Q: What surface of the target does this binder cover?

A: The target is an Arc family DNA-binding protein from Enterobacteriaceae. The 70-residue minibinder lays two helices along a mostly helical surface, rich in leucine and isoleucine and dotted with charged residues. Structures and outcomes here are all computed, with nothing measured in a lab.

Q: The target sequence is: MARSDPVFNLRMPQEMKDQLTERAKSNGRSINAEILVILANAMLSEGGDDEWLSSLMRVIDKTEPDNEEDREKFALAISEAIKEITRRIGKENIRLQAISDAQIKLSKKPT

The starting binder is: NELERIIRIVLKKLEELEEAVDKRLEKLEKSEKKDSDFQKKLLKSIKSRLKSDKQFLQFVMRKVIKILDQ

Modelled complex:
């Protein structure tokens, strides 16, 4: 991390700034450092979340439902995959709403 | 049958969210370019994760259909 790194100005909803400020305080970091950690973890976490789904997909792919126990394992794996994807979609919807709310506040200049 | 129906419902919700993200990106590209670059990056990140989740769900659907046809 060099002092010549590019600077980007970010505007955000007050609630998001408050949450980031409190999280940064709890972690003993500046708000800028906290944001960078969150972004880095998001970029690196493809292994964690994706590994869980990849493991689940491996079970689904390799299960031969020839008996009742294997059929139950297959159904449970499918159900868990659907639940996780639904949870991820919910998270993305929340993120999209946060971006949209920030956009609305930026467009509402003082009159 | 029931699993297939549920998967189709989730796929539809996912596609609707992809469309909402695309509309947002289009608005930002038509507006001010300087202040929107970070927001575009966040939206593109959302789109990338939605695409990955869509591919996983489509794989699950193909597997369900294959097993049910046997």
């Amino acid at each position: 991390m060099a002092r010549s790194d590019p600077v980007f100005n970010l505007r955000m909803p007050q609630e998001m700034k408050d949450q980031l400020t409190e999280r940064a305080k709890s972690n003993g970091r500046s708000i800028n450092a906290e944001i960078l950690v969150i972004l880095a973890n998001a970029m690196l976490s493809e292994g964690g979340d994706d590994e869980w789904l990849s493991s689940l997909m491996r079970v689904i792919d390799k299960t031969e439902p020839d008996n009742e126990e294997d059929r139950e394992k297959f159904a449970l794996a499918i159900s868990e995959a659907i639940k996780e994807i639904t949870r991820r979609i919910g998270k993305e919807n929340i993120r999209l709403q946060a971006i949209s709310d920030a956009q609305i506040k930026l467009s509402k200049k003082p009159t | 049958n029931e699993l297939e129906r549920i998967i189709r419902i989730v796929l539809k919700k996912l596609e609707e969210l992809e469309e909402a993200v695309d509309k947002r990106l289009e608005k930002l590209e038509k507006s001010e370019k300087k202040d929107s670059d970070f927001q575009k990056k966040l939206l593109k990140s959302i789109k990338s994760r939605l695409k990955s989740d869509k591919q996983f769900l489509q794989f699950v659907m193909r597997k369900v259909i294959k097993i049910l046809d046997q």

Each design is compared with the best so far, the reference. What does the binder change Ala20Arg do?

A: Ala20, in the first helix, only grazes target Leu96. With arginine, predicted affinity is about level, and the reference stays. Arg20 hydrogen-bonds to target Asn93 and rests on Leu96, but contacts lost elsewhere may offset that.

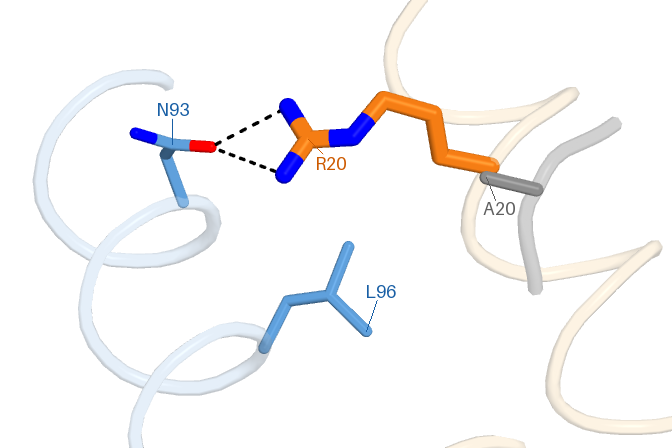
Ala20Arg is shown with the old side chain gray, the new one orange, and target Asn93 and Leu96 blue. In every panel, a dashed line is a polar contact in that particular model; a bond that most other predictions lack is treated as absent in the text.

Q: What about Arg24Glu, a turn further along?

A: Arg24 lies against target Ser100 and hydrogen-bonds to it. The design comes out far behind in the prediction and is dropped. It has no reliable pose, so the reason is a guess: this spot may tolerate a negative charge poorly.

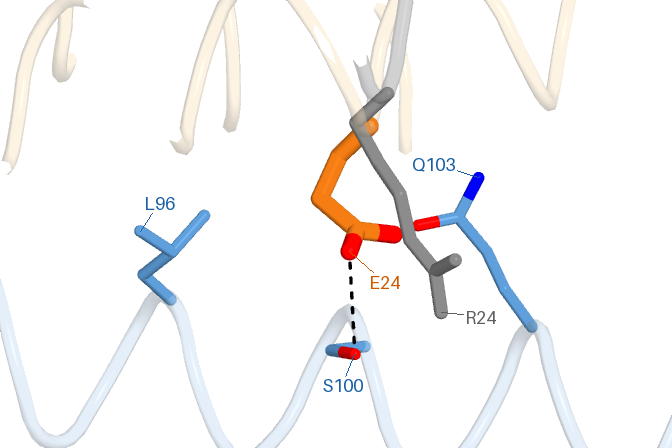
Arg24Glu appears beside target Leu96, Ser100 and Gln103.

Q: And Ile46Phe, in the second helix?

A: Ile46 sits against target Glu92 and Arg95. The change is computed to be highly unfavorable, so isoleucine stays. The new contacts are uncertain, but a rigid ring may not fit the space.

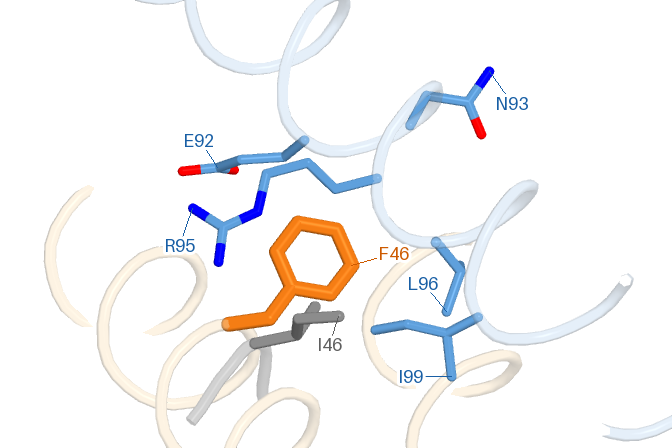
Ile46Phe is drawn among target Glu92, Arg95, Leu96 and Ile99.

Q: How does Leu14Phe fare?

A: Leu14, in the first helix, meets target Ile89. The design is predicted to bind worse and is set aside. No dependable arrangement emerges; perhaps the larger side chain crowds the target helix.

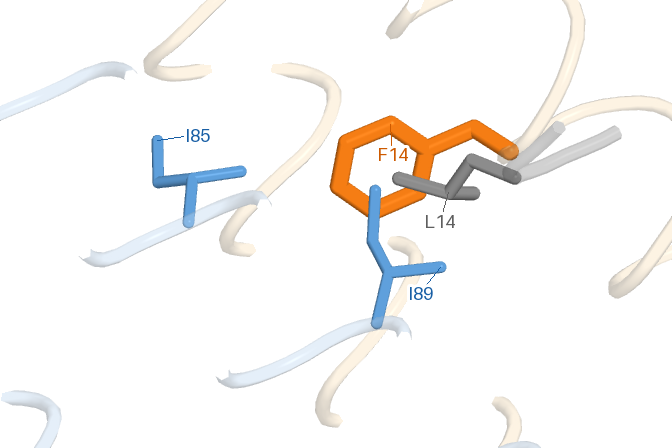
Leu14Phe is shown with target Ile85 and Ile89.

Q: And Leu14Asp at the same position?

A: This replaces the same contact with target Ile89. Predicted affinity falls steeply, and leucine stays. The pose is unsettled, but a carboxylate would probably give up water beside that isoleucine without gaining a polar partner.

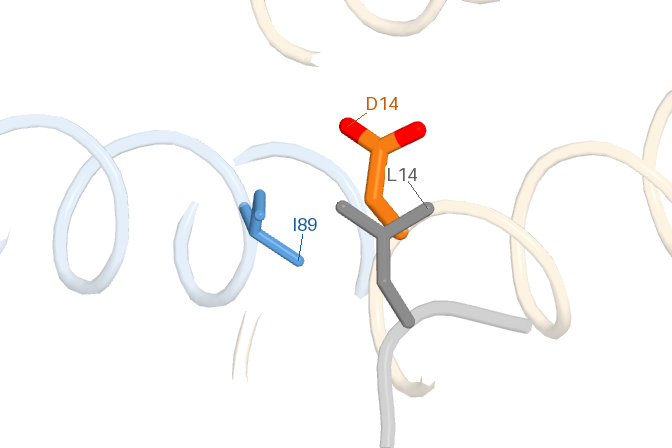
Leu14Asp appears next to target Ile89.

Q: What happens with Phe38Tyr?

A: Phe38, in the second helix, leans on target Leu10. The modelled interaction gets much weaker, so the change is discarded. The binder cannot be placed with confidence, though the added hydroxyl may be costly to bury in nonpolar surroundings.

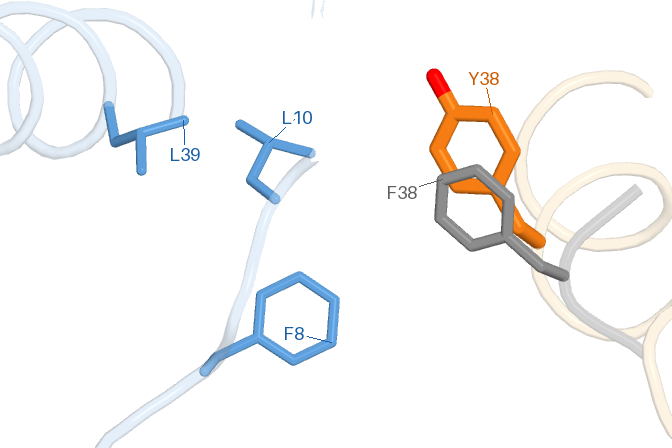
Phe38Tyr is drawn with target Phe8, Leu10 and Leu39.

Q: What does Val10Gln do?

A: Binder Val10, in the first helix, brushes target Ile82, Ile85, Thr86 and Ile89. Glutamine is predicted to bind far worse and is not kept. Its placement is unclear, but a longer, polar side chain plausibly suits this oily patch poorly, however light the original contact.

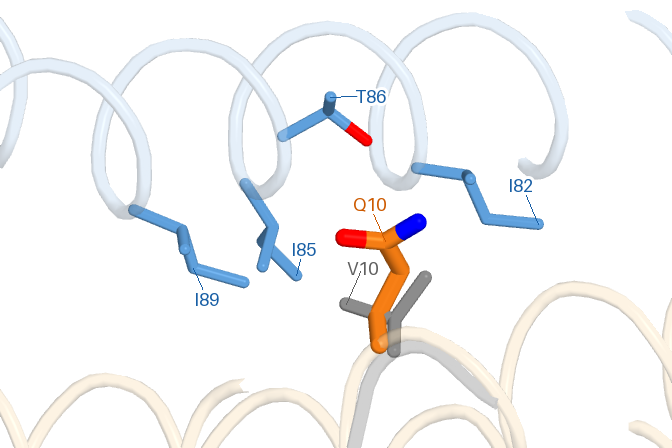
Val10Gln is shown among target Ile82, Ile85, Thr86 and Ile89.

Q: How about Val21Met?

A: Val21, also in the first helix, rests on target Leu96. Predicted affinity drops sharply, and valine remains. There is no trustworthy pose to inspect. Since methionine is also nonpolar, length or shape is the likelier problem.

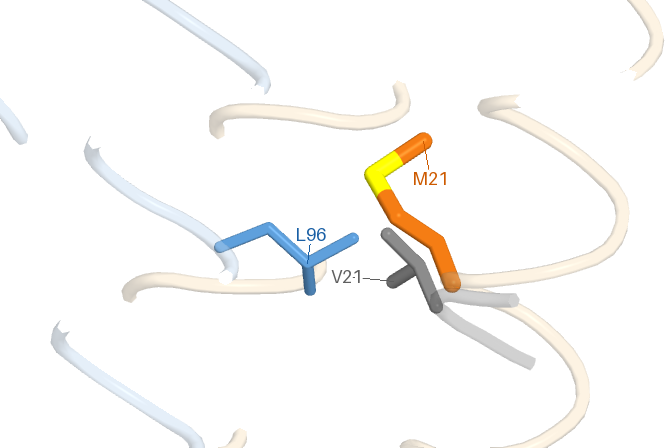
Val21Met appears beside target Leu96.

Q: And Asp35Tyr, in the binder's loop?

A: Asp35 makes only glancing contact with target Phe8. The design comes out behind in the prediction and is dropped. Its pose is uncertain, and the contacts do not explain the loss.

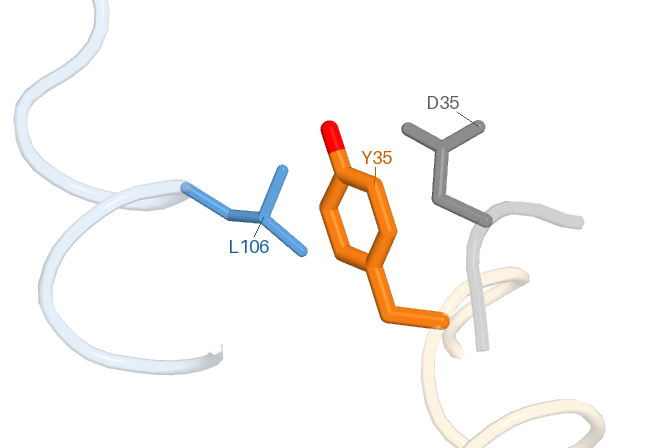
Asp35Tyr is drawn with target Leu106.

Q: What comes of Val21Lys?

A: Again, the valine being replaced sits on target Leu96. Lysine is computed to be strongly unfavorable, leaving the starting binder as the reference. No clear pose results, but lysine and methionine are both long, which suggests this site needs something compact.

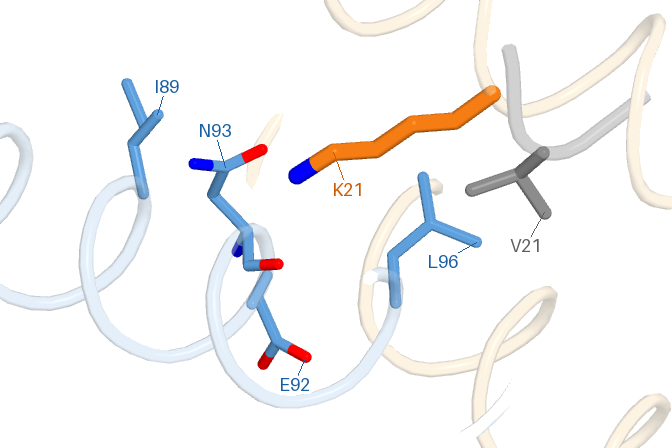
Val21Lys, laid onto the earlier design's pose, is shown with target Ile89, Glu92, Asn93 and Leu96.

Q: How does Ile6Met fare?

A: Ile6, early in the first helix, contacts target Ile82. Predicted affinity rises, and this design becomes the reference. Met6 keeps that partner, while binder Leu3, Ile46 and Phe59 gain contacts with target Ser79, Leu96 and Ile60, respectively. The flexible, unbranched side chain may let both helices settle more closely.

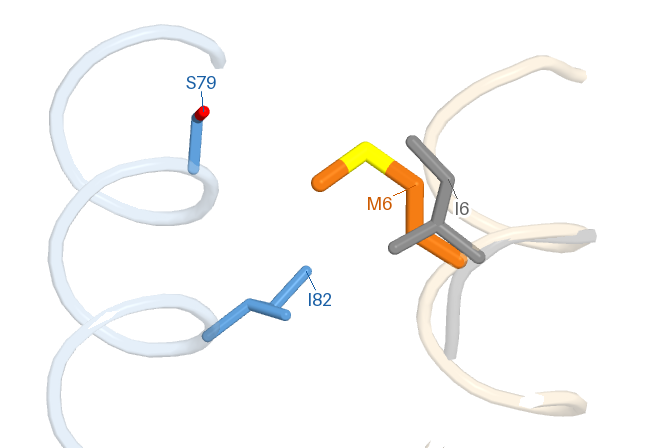
Ile6Met is shown near target Ser79 and Ile82, with the old binder laid onto the new pose.

Q: What about Ile67Glu?

A: Ile67, near the end of the second helix, lies against target Pro65 and Phe74. The modelled interaction gets far weaker, so isoleucine stays. The new contacts cannot be read reliably, but a charged group is probably a poor partner for those nonpolar rings.

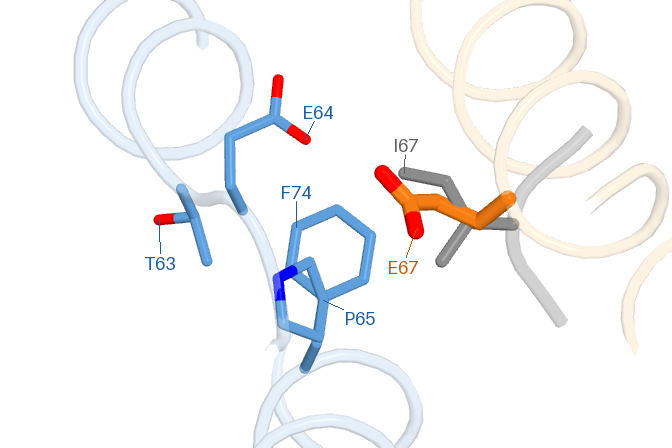
Ile67Glu appears with target Thr63, Glu64, Pro65 and Phe74.

Q: And next door, Lys66Arg?

A: Lys66 has no consistent contact with the target. The design is predicted to bind better, and Arg66 joins Met6 in the reference. It forms a salt bridge with target Glu64, plausibly helped by arginine's reach and broad charged tip. Among other shifts, binder Lys63 gains a hydrogen bond to the backbone of target Thr63 but no longer presses against Asp61.

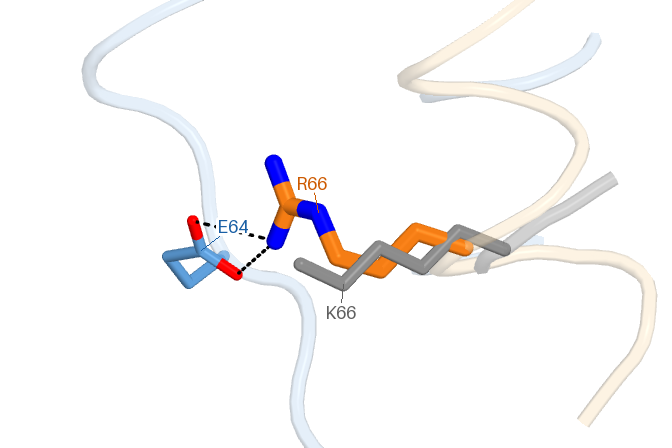
Lys66Arg is drawn beside target Glu64.

Q: What does Asp53Phe do?

A: Asp53, midway along the second helix, touches target Ile85 and forms a salt bridge with Arg88. The design comes out ahead in the prediction and becomes the reference. Phe53 nestles against target Leu53, Ile85, Arg88 and Ile89. Covering this largely nonpolar patch is apparently worth more than the salt bridge.

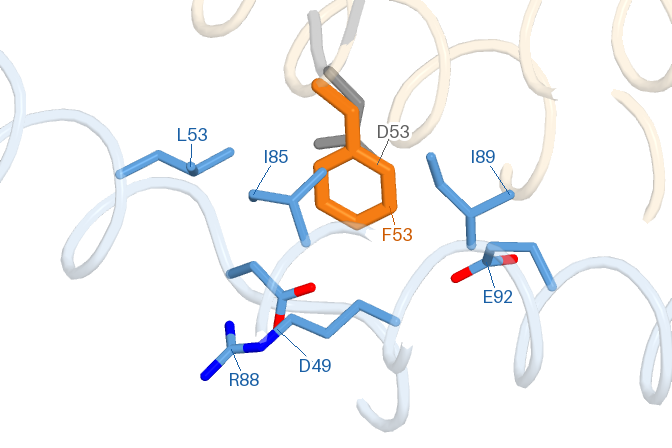
Asp53Phe is shown among target Leu53, Ile85, Arg88 and Ile89.

Q: What does Ala20Arg do on this reference?

A: Ala20 still just skims target Leu96. Predicted affinity is again about unchanged, and alanine stays. The hydrogen bond to target Asn93 and the contact with Leu96 reappear, perhaps only repaying the cost of pinning down a flexible, well-hydrated side chain.

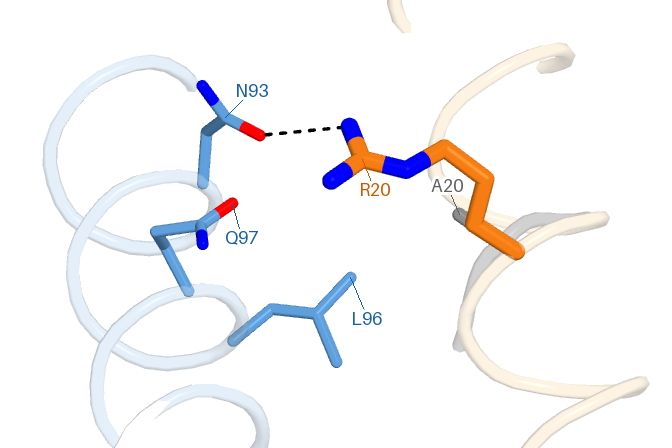
Ala20Arg appears with target Asn93, Leu96 and Gln97.

Q: How about Phe56Tyr?

A: Phe56, in the second helix, is surrounded by target Leu53, Leu56, Met57, Ile60, Ala81 and Ile85. The change is computed to be unfavorable and is not kept. Tyr56 retains only Leu53 and Met57 of those partners, suggesting that the hydroxyl stops the ring from seating fully in this hydrophobic pocket.

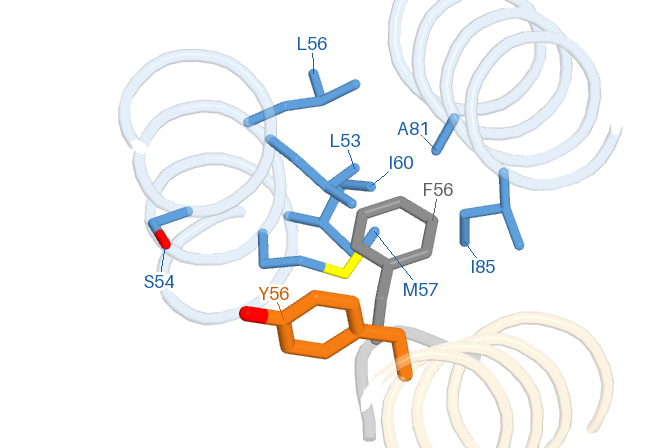
Phe56Tyr is drawn among target Leu53, Leu56, Met57, Ile60, Ala81 and Ile85.

Q: What happens with Leu14Ala?

A: Leu14 still rests on target Ile89. The design comes out about even in the prediction, so the reference holds. Ala14 scarcely reaches that isoleucine. The contact thus seems dispensable, and phenylalanine and aspartate more likely suffer from the bulk or charge they add.

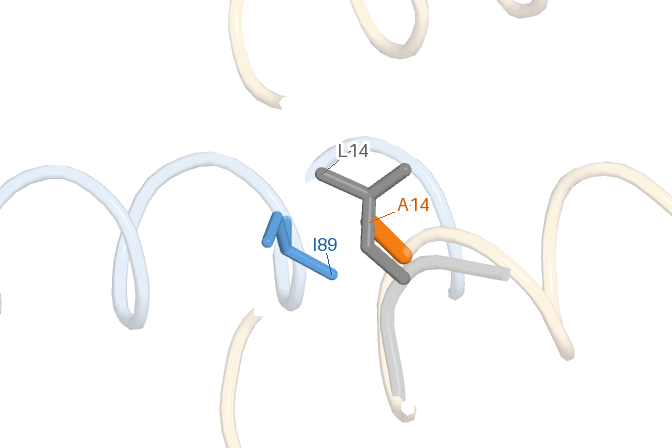
Leu14Ala is shown next to target Ile89.

Q: And Lys27Ile?

A: Lys27, late in the first helix, has no lasting target partner. The change is computed to be roughly neutral and is not adopted. Ile27 only brushes target Gln103, probably too lightly to matter.

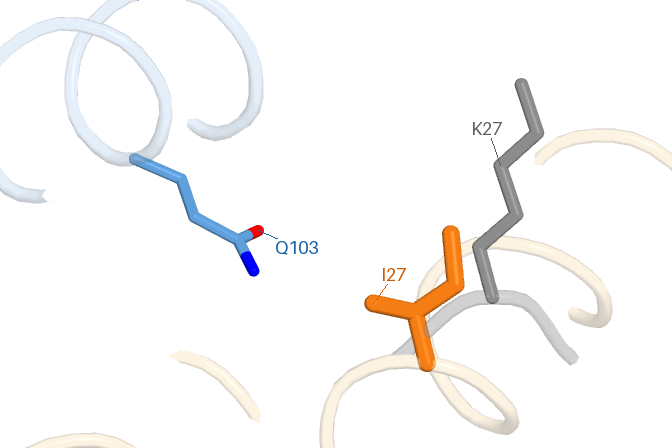
Lys27Ile appears beside target Gln103.

Q: How does Arg24Met fare?

A: In this reference, Arg24 touches and hydrogen-bonds to target Gln103. Methionine is predicted to bind about as well, and arginine stays. Met24 lies along target Leu96, Ile99 and Ser100, while binder Leu17 and Gln39 lose contact with target Glu92 and Ile99, respectively. Nonpolar packing may substitute for the hydrogen bond, something glutamate would do poorly.

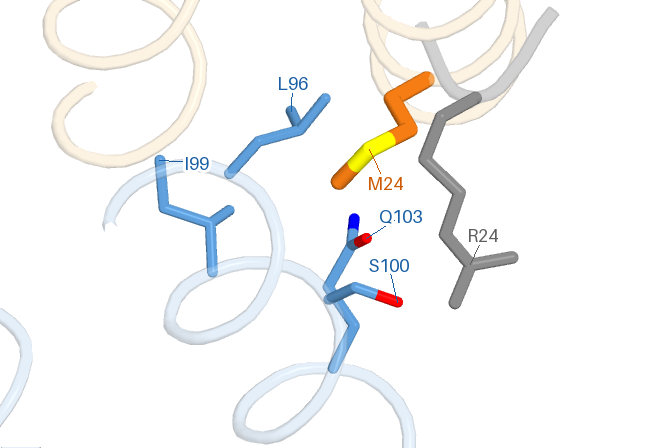
Arg24Met is drawn with target Leu96, Ile99, Ser100 and Gln103.

Q: Which design is best overall?

A: The one carrying Ile6Met/Asp53Phe/Lys66Arg. It is predicted to bind far better than the start, and its interface is modelled with confidence.

Its sequence is: NELERMIRIVLKKLEELEEAVDKRLEKLEKSEKKDSDFQKKLLKSIKSRLKSFKQFLQFVMRKVIRILDQ

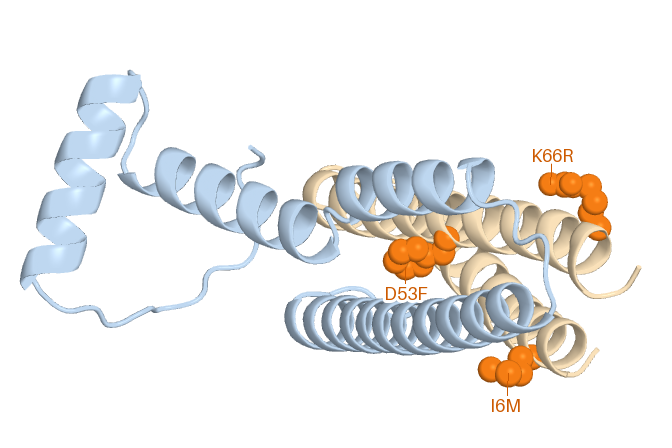
The whole final complex is shown with the target pale blue, the binder pale orange, and the Ile6Met/Asp53Phe/Lys66Arg side chains as orange spheres.

Q: What does this target want from a binder?

A: The predictions favor a long, closely fitted hydrophobic face. At its center, they favor phenylalanine at binder positions 53 and 56, covering the patch around target Leu53 and Ile85. Toward one end, they favor flexible Met6 on target Ile82, nonpolar Ile67 by target Pro65, and Arg66 paired with target Glu64. Toward the other, they favor branched Val21 and Ile46 near target Leu96, and Phe38 over tyrosine.

There is some freedom: alanine at binder position 14, arginine at 20, methionine at 24 and isoleucine at 27 each leave predicted affinity about level. The predictions argue against acidic residues at 14, 24 and 67, glutamine at 10, tyrosine at 35, 38 and 56, phenylalanine at 14 and 46, and long side chains at 21.